A site made of exposed β-strand beside a helix poses a mixed chemical problem. A binder has to satisfy the strand's backbone groups, cover aromatic and aliphatic side chains, and accommodate the positive charge of nearby lysines. Here the site belonged to dihydroneopterin aldolase from a marine metagenome, and the binder was a nanobody (VHH). All structures and binding effects were predicted by computation, and none was measured.

Target sequence: MGKIYLNRAHFYAYHGCMEEEGVVGGGYVVDVVVEFDLSAVEKSHNLKDTVNYIKVFNCVKKEMKKPARLLETLLERTVSSLKKIHPSITSVEVKIEKTNPPIGGDVGSVAISKKV

Starting nanobody: EVQLQASGGGLVQAGGSLRLSCAASGRTPSILTEAWFRQAPGKEREFVTAISRIDSSTSYTDSVKGRFTISRDNAKNTVYLEMNSLKPEDTAVYYCATAEWYFSDQAEFAELYDYWGQGTQVTVSS

Residues are numbered sequentially along each chain, without an antibody numbering scheme. In the starting model, CDR3 residues E100 and Y102 formed backbone hydrogen bonds with target Y12 and H10. Binder W101, F103, Q106, F109 and L112 covered a surface running from target L6, A9 and F11 to the helical residues Y53, I54 and F57. Binder D114 formed salt bridges with target K61 and K65, the latter shared with binder E100. CDR1 residues R27, S30 and L32 lay along the target from H10 to Y14, and the binder's own I54, in CDR2, touched target H10. Each substitution was made in the working design, the best variant so far, and compared with it.

## Round 1: F109Y

Predicted affinity rose with F109Y in CDR3, and the substitution was carried forward. Both rings rested against target I54, so the contacts at this stage did not explain the gain. Tyrosine keeps the aromatic surface and adds a hydroxyl, which may suit a partly exposed position.

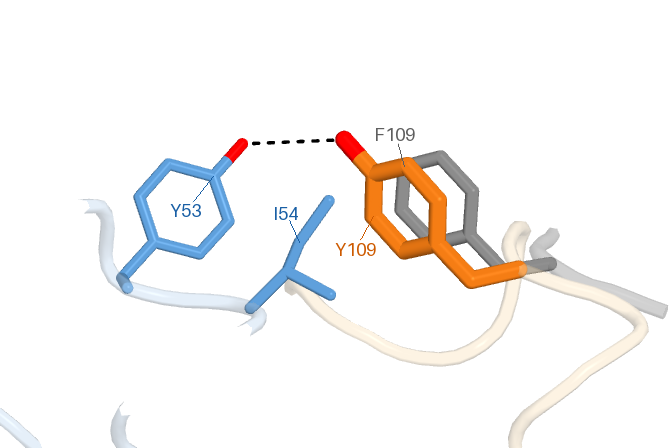
F109Y beside target Y53 and I54, with the old side chain in gray, the new one in orange and target residues in blue. Dashes in these pictures mark polar contacts in a single prediction; the description keeps to bonds found in a majority of the models.

## Round 2: S30W

S30W in CDR1 was far inferior by the score and was dropped. Serine had lain against target Y12, whereas the tryptophan variant could not be placed reliably on the target. The indole may have been too large for the available space.

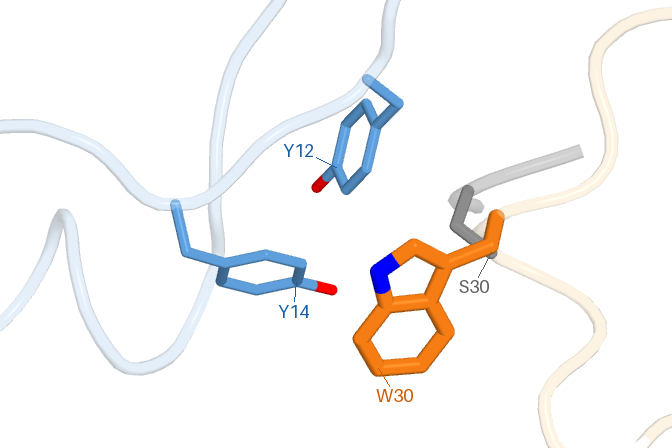
S30W with target Y12 and Y14.

## Round 3: Y102T

With Y102T in CDR3, predicted affinity fell sharply, and tyrosine stayed. It had both packed against target H10 and shared a backbone hydrogen bond with it. The variant gave no dependable model of the complex, so loss of the ring's packing was only a possible cause.

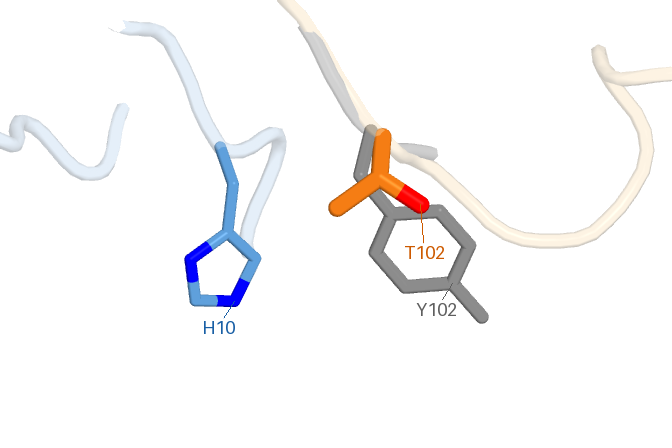
Y102T next to target H10.

## Round 4: I54Q

The CDR2 substitution I54Q was expected to give a much weaker binder and was rejected. Binder I54 had touched target H10, but with glutamine the binding geometry was uncertain. A flexible, polar amide may have been a poor replacement for compact hydrocarbon at this contact.

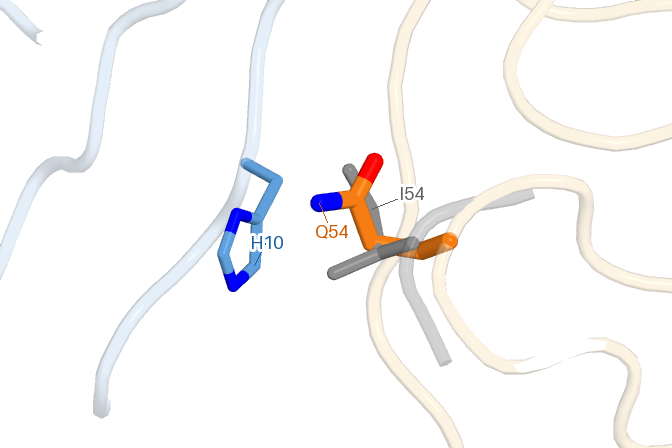
Binder substitution I54Q near target H10.

## Round 5: I54Y

I54Y, at the same binder position, was also far inferior by the score. Again no reliable arrangement emerged to show what became of the contact with target H10. The results with an amide and an aromatic ring together suggested a preference for the size and nonpolar character of isoleucine, which was retained.

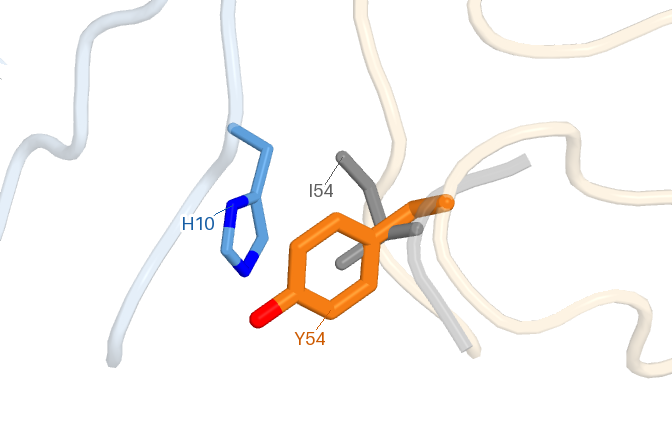
Binder substitution I54Y near target H10.

## Round 6: F103M

F103M in CDR3 was superior by the score and joined F109Y in the working design. Phenylalanine had by then contacted target L6, N7, A9 and F57, and methionine reached the same residues. With the partners unchanged, the inferred advantage was one of fit, since a flexible thioether chain can follow a surface more closely than a rigid ring.

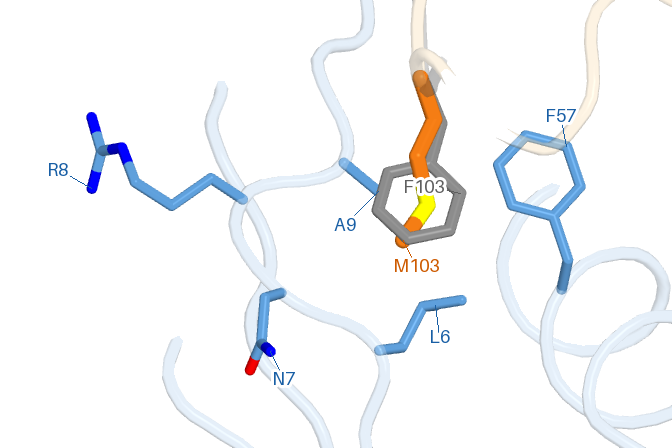
F103M among target L6, N7, R8, A9 and F57.

## Round 7: M103L

Predicted affinity fell steeply with M103L, so methionine was kept. Its contacts with target L6, N7, A9 and F57 could not be compared with those of leucine, whose complex was too uncertain. Hydrophobicity alone was apparently insufficient, and the shorter, branched chain may have lacked the reach of methionine or phenylalanine.

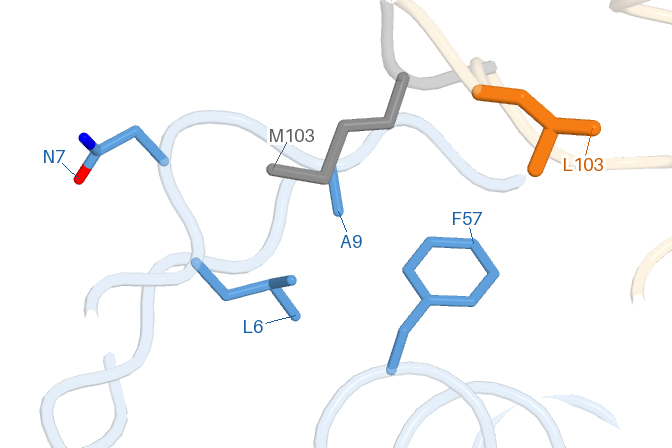
M103L, with the variant laid onto the earlier design's pose, beside target L6, N7, A9 and F57.

## Round 8: D114I

D114I in CDR3 produced what was expected to be a far weaker binder, and it was discarded. Aspartate had formed salt bridges with target K61 and K65, which isoleucine cannot do. Loss of this charge pairing was the likely cause, although the variant yielded no trustworthy structure to confirm it.

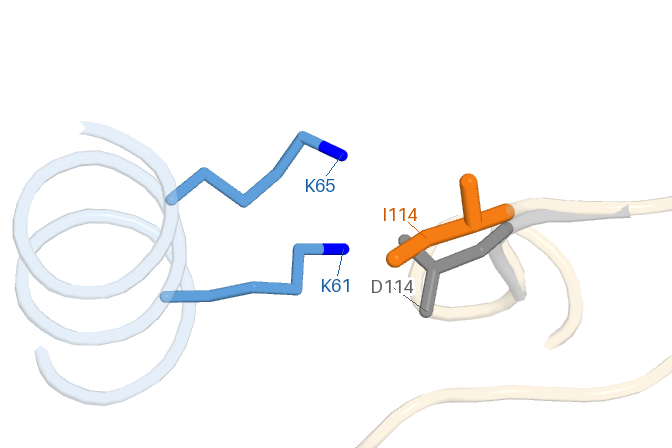
D114I with target K61 and K65.

## Round 9: S30F

S30F in CDR1 caused a large fall in predicted affinity, leaving the working design unchanged. Where serine had sat against target Y12, phenylalanine left the model without a well-defined binding mode. As with tryptophan, the bulk of the ring was a plausible obstacle.

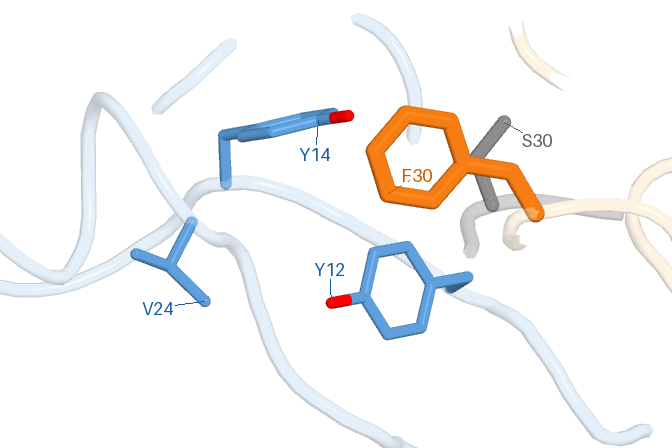
S30F near target Y12, Y14 and V24.

## Round 10: S30L

S30L was far inferior by the score, and serine again remained. Leucine reached target Y14 as well as Y12, and binder L112 gained contact with target I54. However, the backbone hydrogen bond from binder E100 to target Y12 disappeared, as did the contacts of binder W101 with target K61 and binder M103 with target N7. A larger residue here may have shifted CDR3 out of position, an interpretation consistent with all three replacements of this serine.

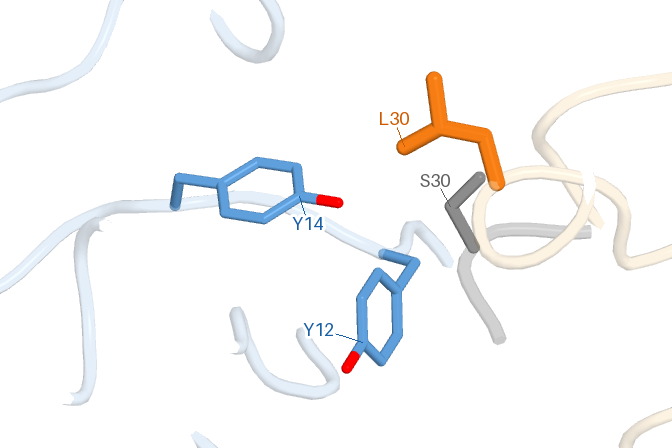
S30L beside target Y12 and Y14.

## Round 11: Q106L

The CDR3 variant Q106L was expected to be a stronger binder and became the working design. Glutamine had by then touched only target F57, while leucine contacted both Y53 and F57. Binder L112 also gained target I54, although binder M103 lost F57. Leucine probably suited the two aromatic rings because it could cover them without the cost of removing water from an amide.

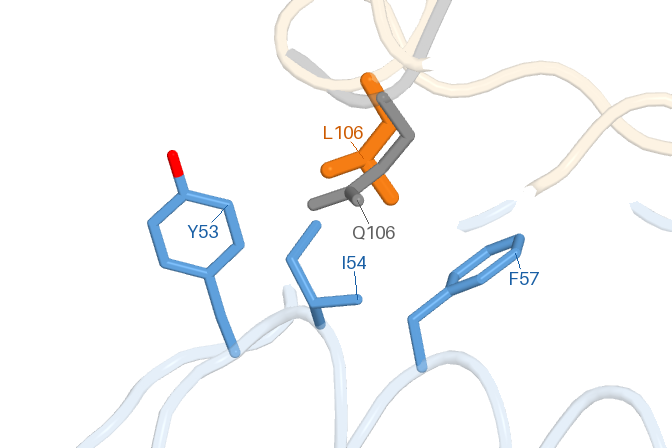
Q106L with target Y53, I54 and F57.

## Round 12: L106R

Predicted affinity fell markedly with L106R, which was not kept. Arginine retained target Y53 but lost F57, and binder L112 separated from target I54. A new hydrogen bond from binder R27 to target Y14 and renewed contact between binder M103 and target F57 did not compensate. Together with the glutamine result, this suggested that the aromatic patch favored a nonpolar partner.

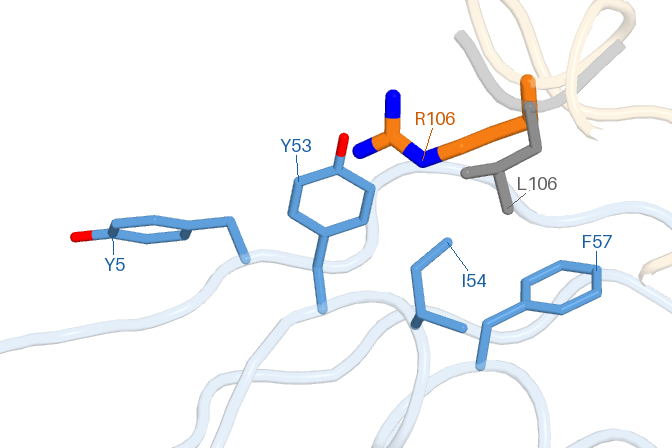
L106R among target Y5, Y53, I54 and F57.

## Round 13: L112W

By the score, L112W in CDR3 was far inferior, so leucine stayed. Tryptophan preserved the packing against target I54 and F57 and the hydrogen bond from its backbone to target K61. Binder Y109, however, lost contact with target I54, suggesting that the larger ring crowded its neighbor off the helix.

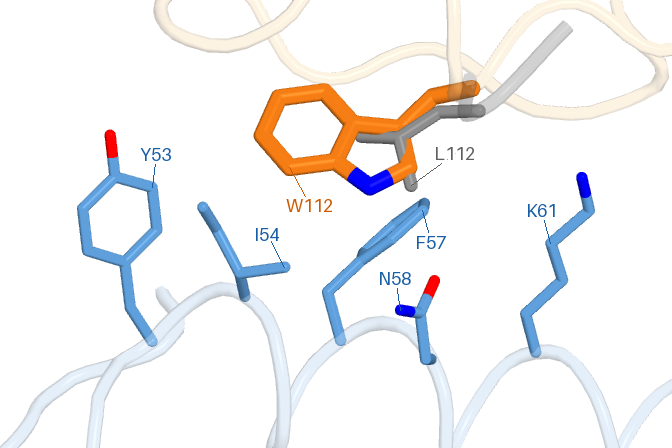
L112W beside target Y53, I54, F57, N58 and K61.

## Round 14: W101Q

W101Q in CDR3 was expected to make a much weaker binder and was set aside. Glutamine still touched target F11, F57 and K61 and added a hydrogen bond to K61. Elsewhere, binder M103 regained target F57 and binder L112 lost target I54. The new hydrogen bond apparently could not replace the broad nonpolar face of the indole.

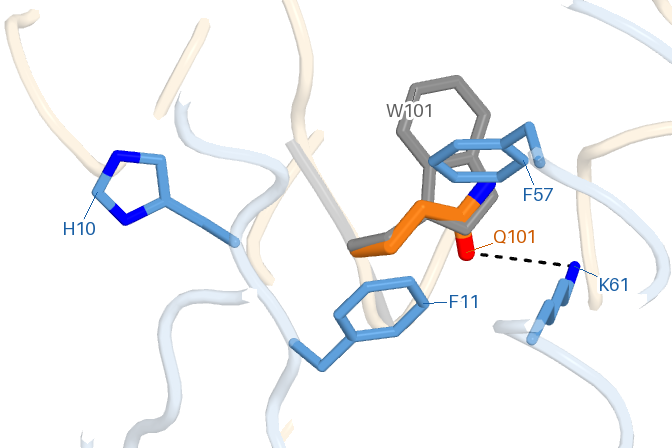
W101Q with target H10, F11, F57 and K61.

## Round 15: W101F

W101F also brought a large drop in predicted affinity, and tryptophan was retained. Phenylalanine kept target F11 and F57 but no longer reached K61, and binder L112 again lost target I54. An aromatic ring alone thus seemed insufficient, and both replacements pointed to a need for the full size of tryptophan.

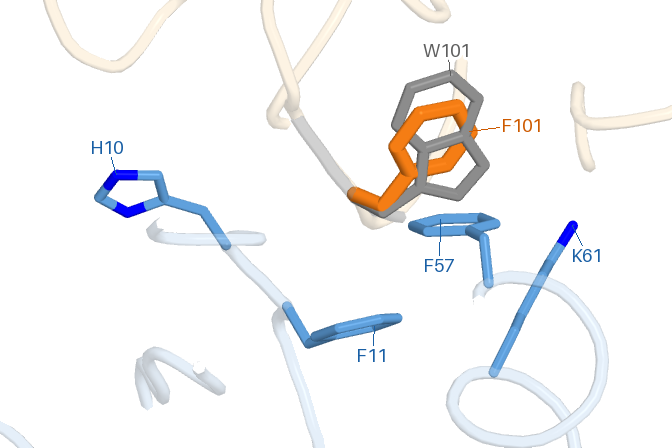
W101F with target H10, F11, F57 and K61.

## Round 16: Y102T

Y102T, repeated in a working design that had since acquired F103M/Q106L, was inferior by the score and was again rejected. The penalty was smaller than before, and this time the complex could be interpreted. Threonine kept both the backbone hydrogen bond and the packing with target H10, while binder M103 regained target F57. These contacts did not account for the decline, though threonine offers histidine less surface than tyrosine does.

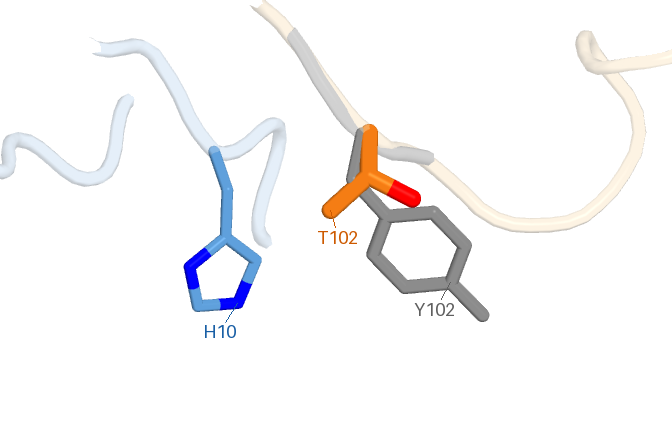
Y102T beside target H10.

## Round 17: L32W

Predicted affinity fell with L32W in CDR1, and leucine remained. Leucine had contacted target H10, F11 and Y12, whereas tryptophan exchanged F11 for G27. The indole may have fitted less closely along the strand, with the glycine contact offering little in return.

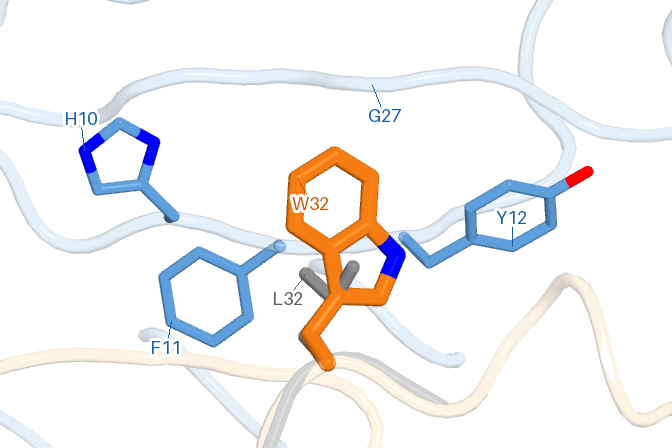
L32W near target H10, F11, Y12 and G27.

## Round 18: P29F

P29F in CDR1 left predicted affinity essentially unchanged and was not adopted. Proline had only grazed target Y12, while phenylalanine packed against it. The fuller contact brought no evident benefit, perhaps because it was offset by the loss of proline's restraint on the loop.

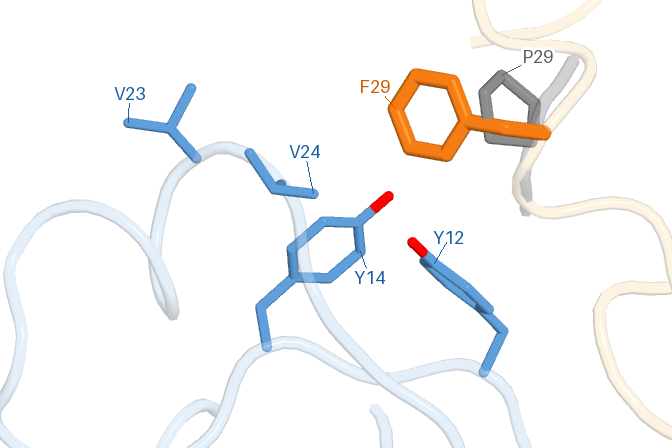
P29F with target Y12, Y14, V23 and V24.

## The final design and the target's preferences

The best design overall carried F103M/Q106L/F109Y and was far superior to the starting nanobody by the score.

Final nanobody: EVQLQASGGGLVQAGGSLRLSCAASGRTPSILTEAWFRQAPGKEREFVTAISRIDSSTSYTDSVKGRFTISRDNAKNTVYLEMNSLKPEDTAVYYCATAEWYMSDLAEYAELYDYWGQGTQVTVSS

Its interface was predicted with confidence. Binder Y109 formed a hydrogen bond with target Y53 in this model, a possible role for the hydroxyl that had not been apparent when it was introduced. The initial salt bridge between binder E100 and target K65 was absent.

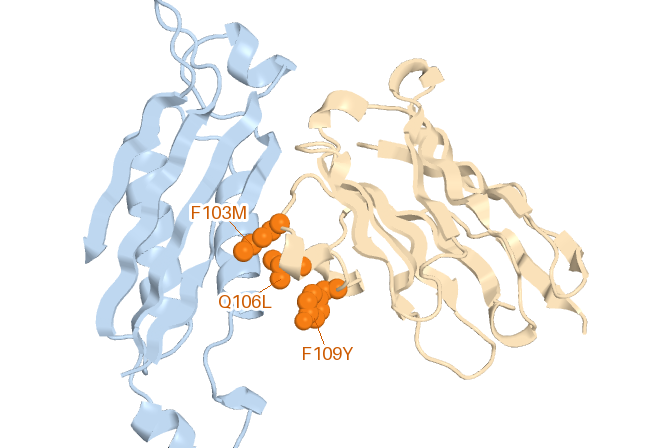
The whole final complex, with the target in pale blue, the binder in pale orange and the side chains that differ from the start as orange spheres.

The predictions favored an interface carried mainly by CDR3, with the backbones of E100 and Y102 paired to the target strand and an acidic D114 facing target K61 and K65. Each packing position on the binder had its own preferred shape: a full indole at 101, tyrosine over threonine at 102, flexible methionine at 103, leucines at 106 and 112 against the helix, and tyrosine at 109. In the other loops, the models favored a small residue at 30 and aliphatic side chains at 32 and 54, while position 29 tolerated either proline or phenylalanine.

By the same predictions, the changes to avoid were added bulk at binder positions 30, 32 and 112, smaller side chains at 101 and 102, leucine at 103, more polar residues at 54 and 106, and loss of the charge at 114. An extra contact or hydrogen bond was not enough by itself, and the favored designs matched side-chain shape to the target's nonpolar surface while preserving the strand pairing and the aspartate's salt bridges.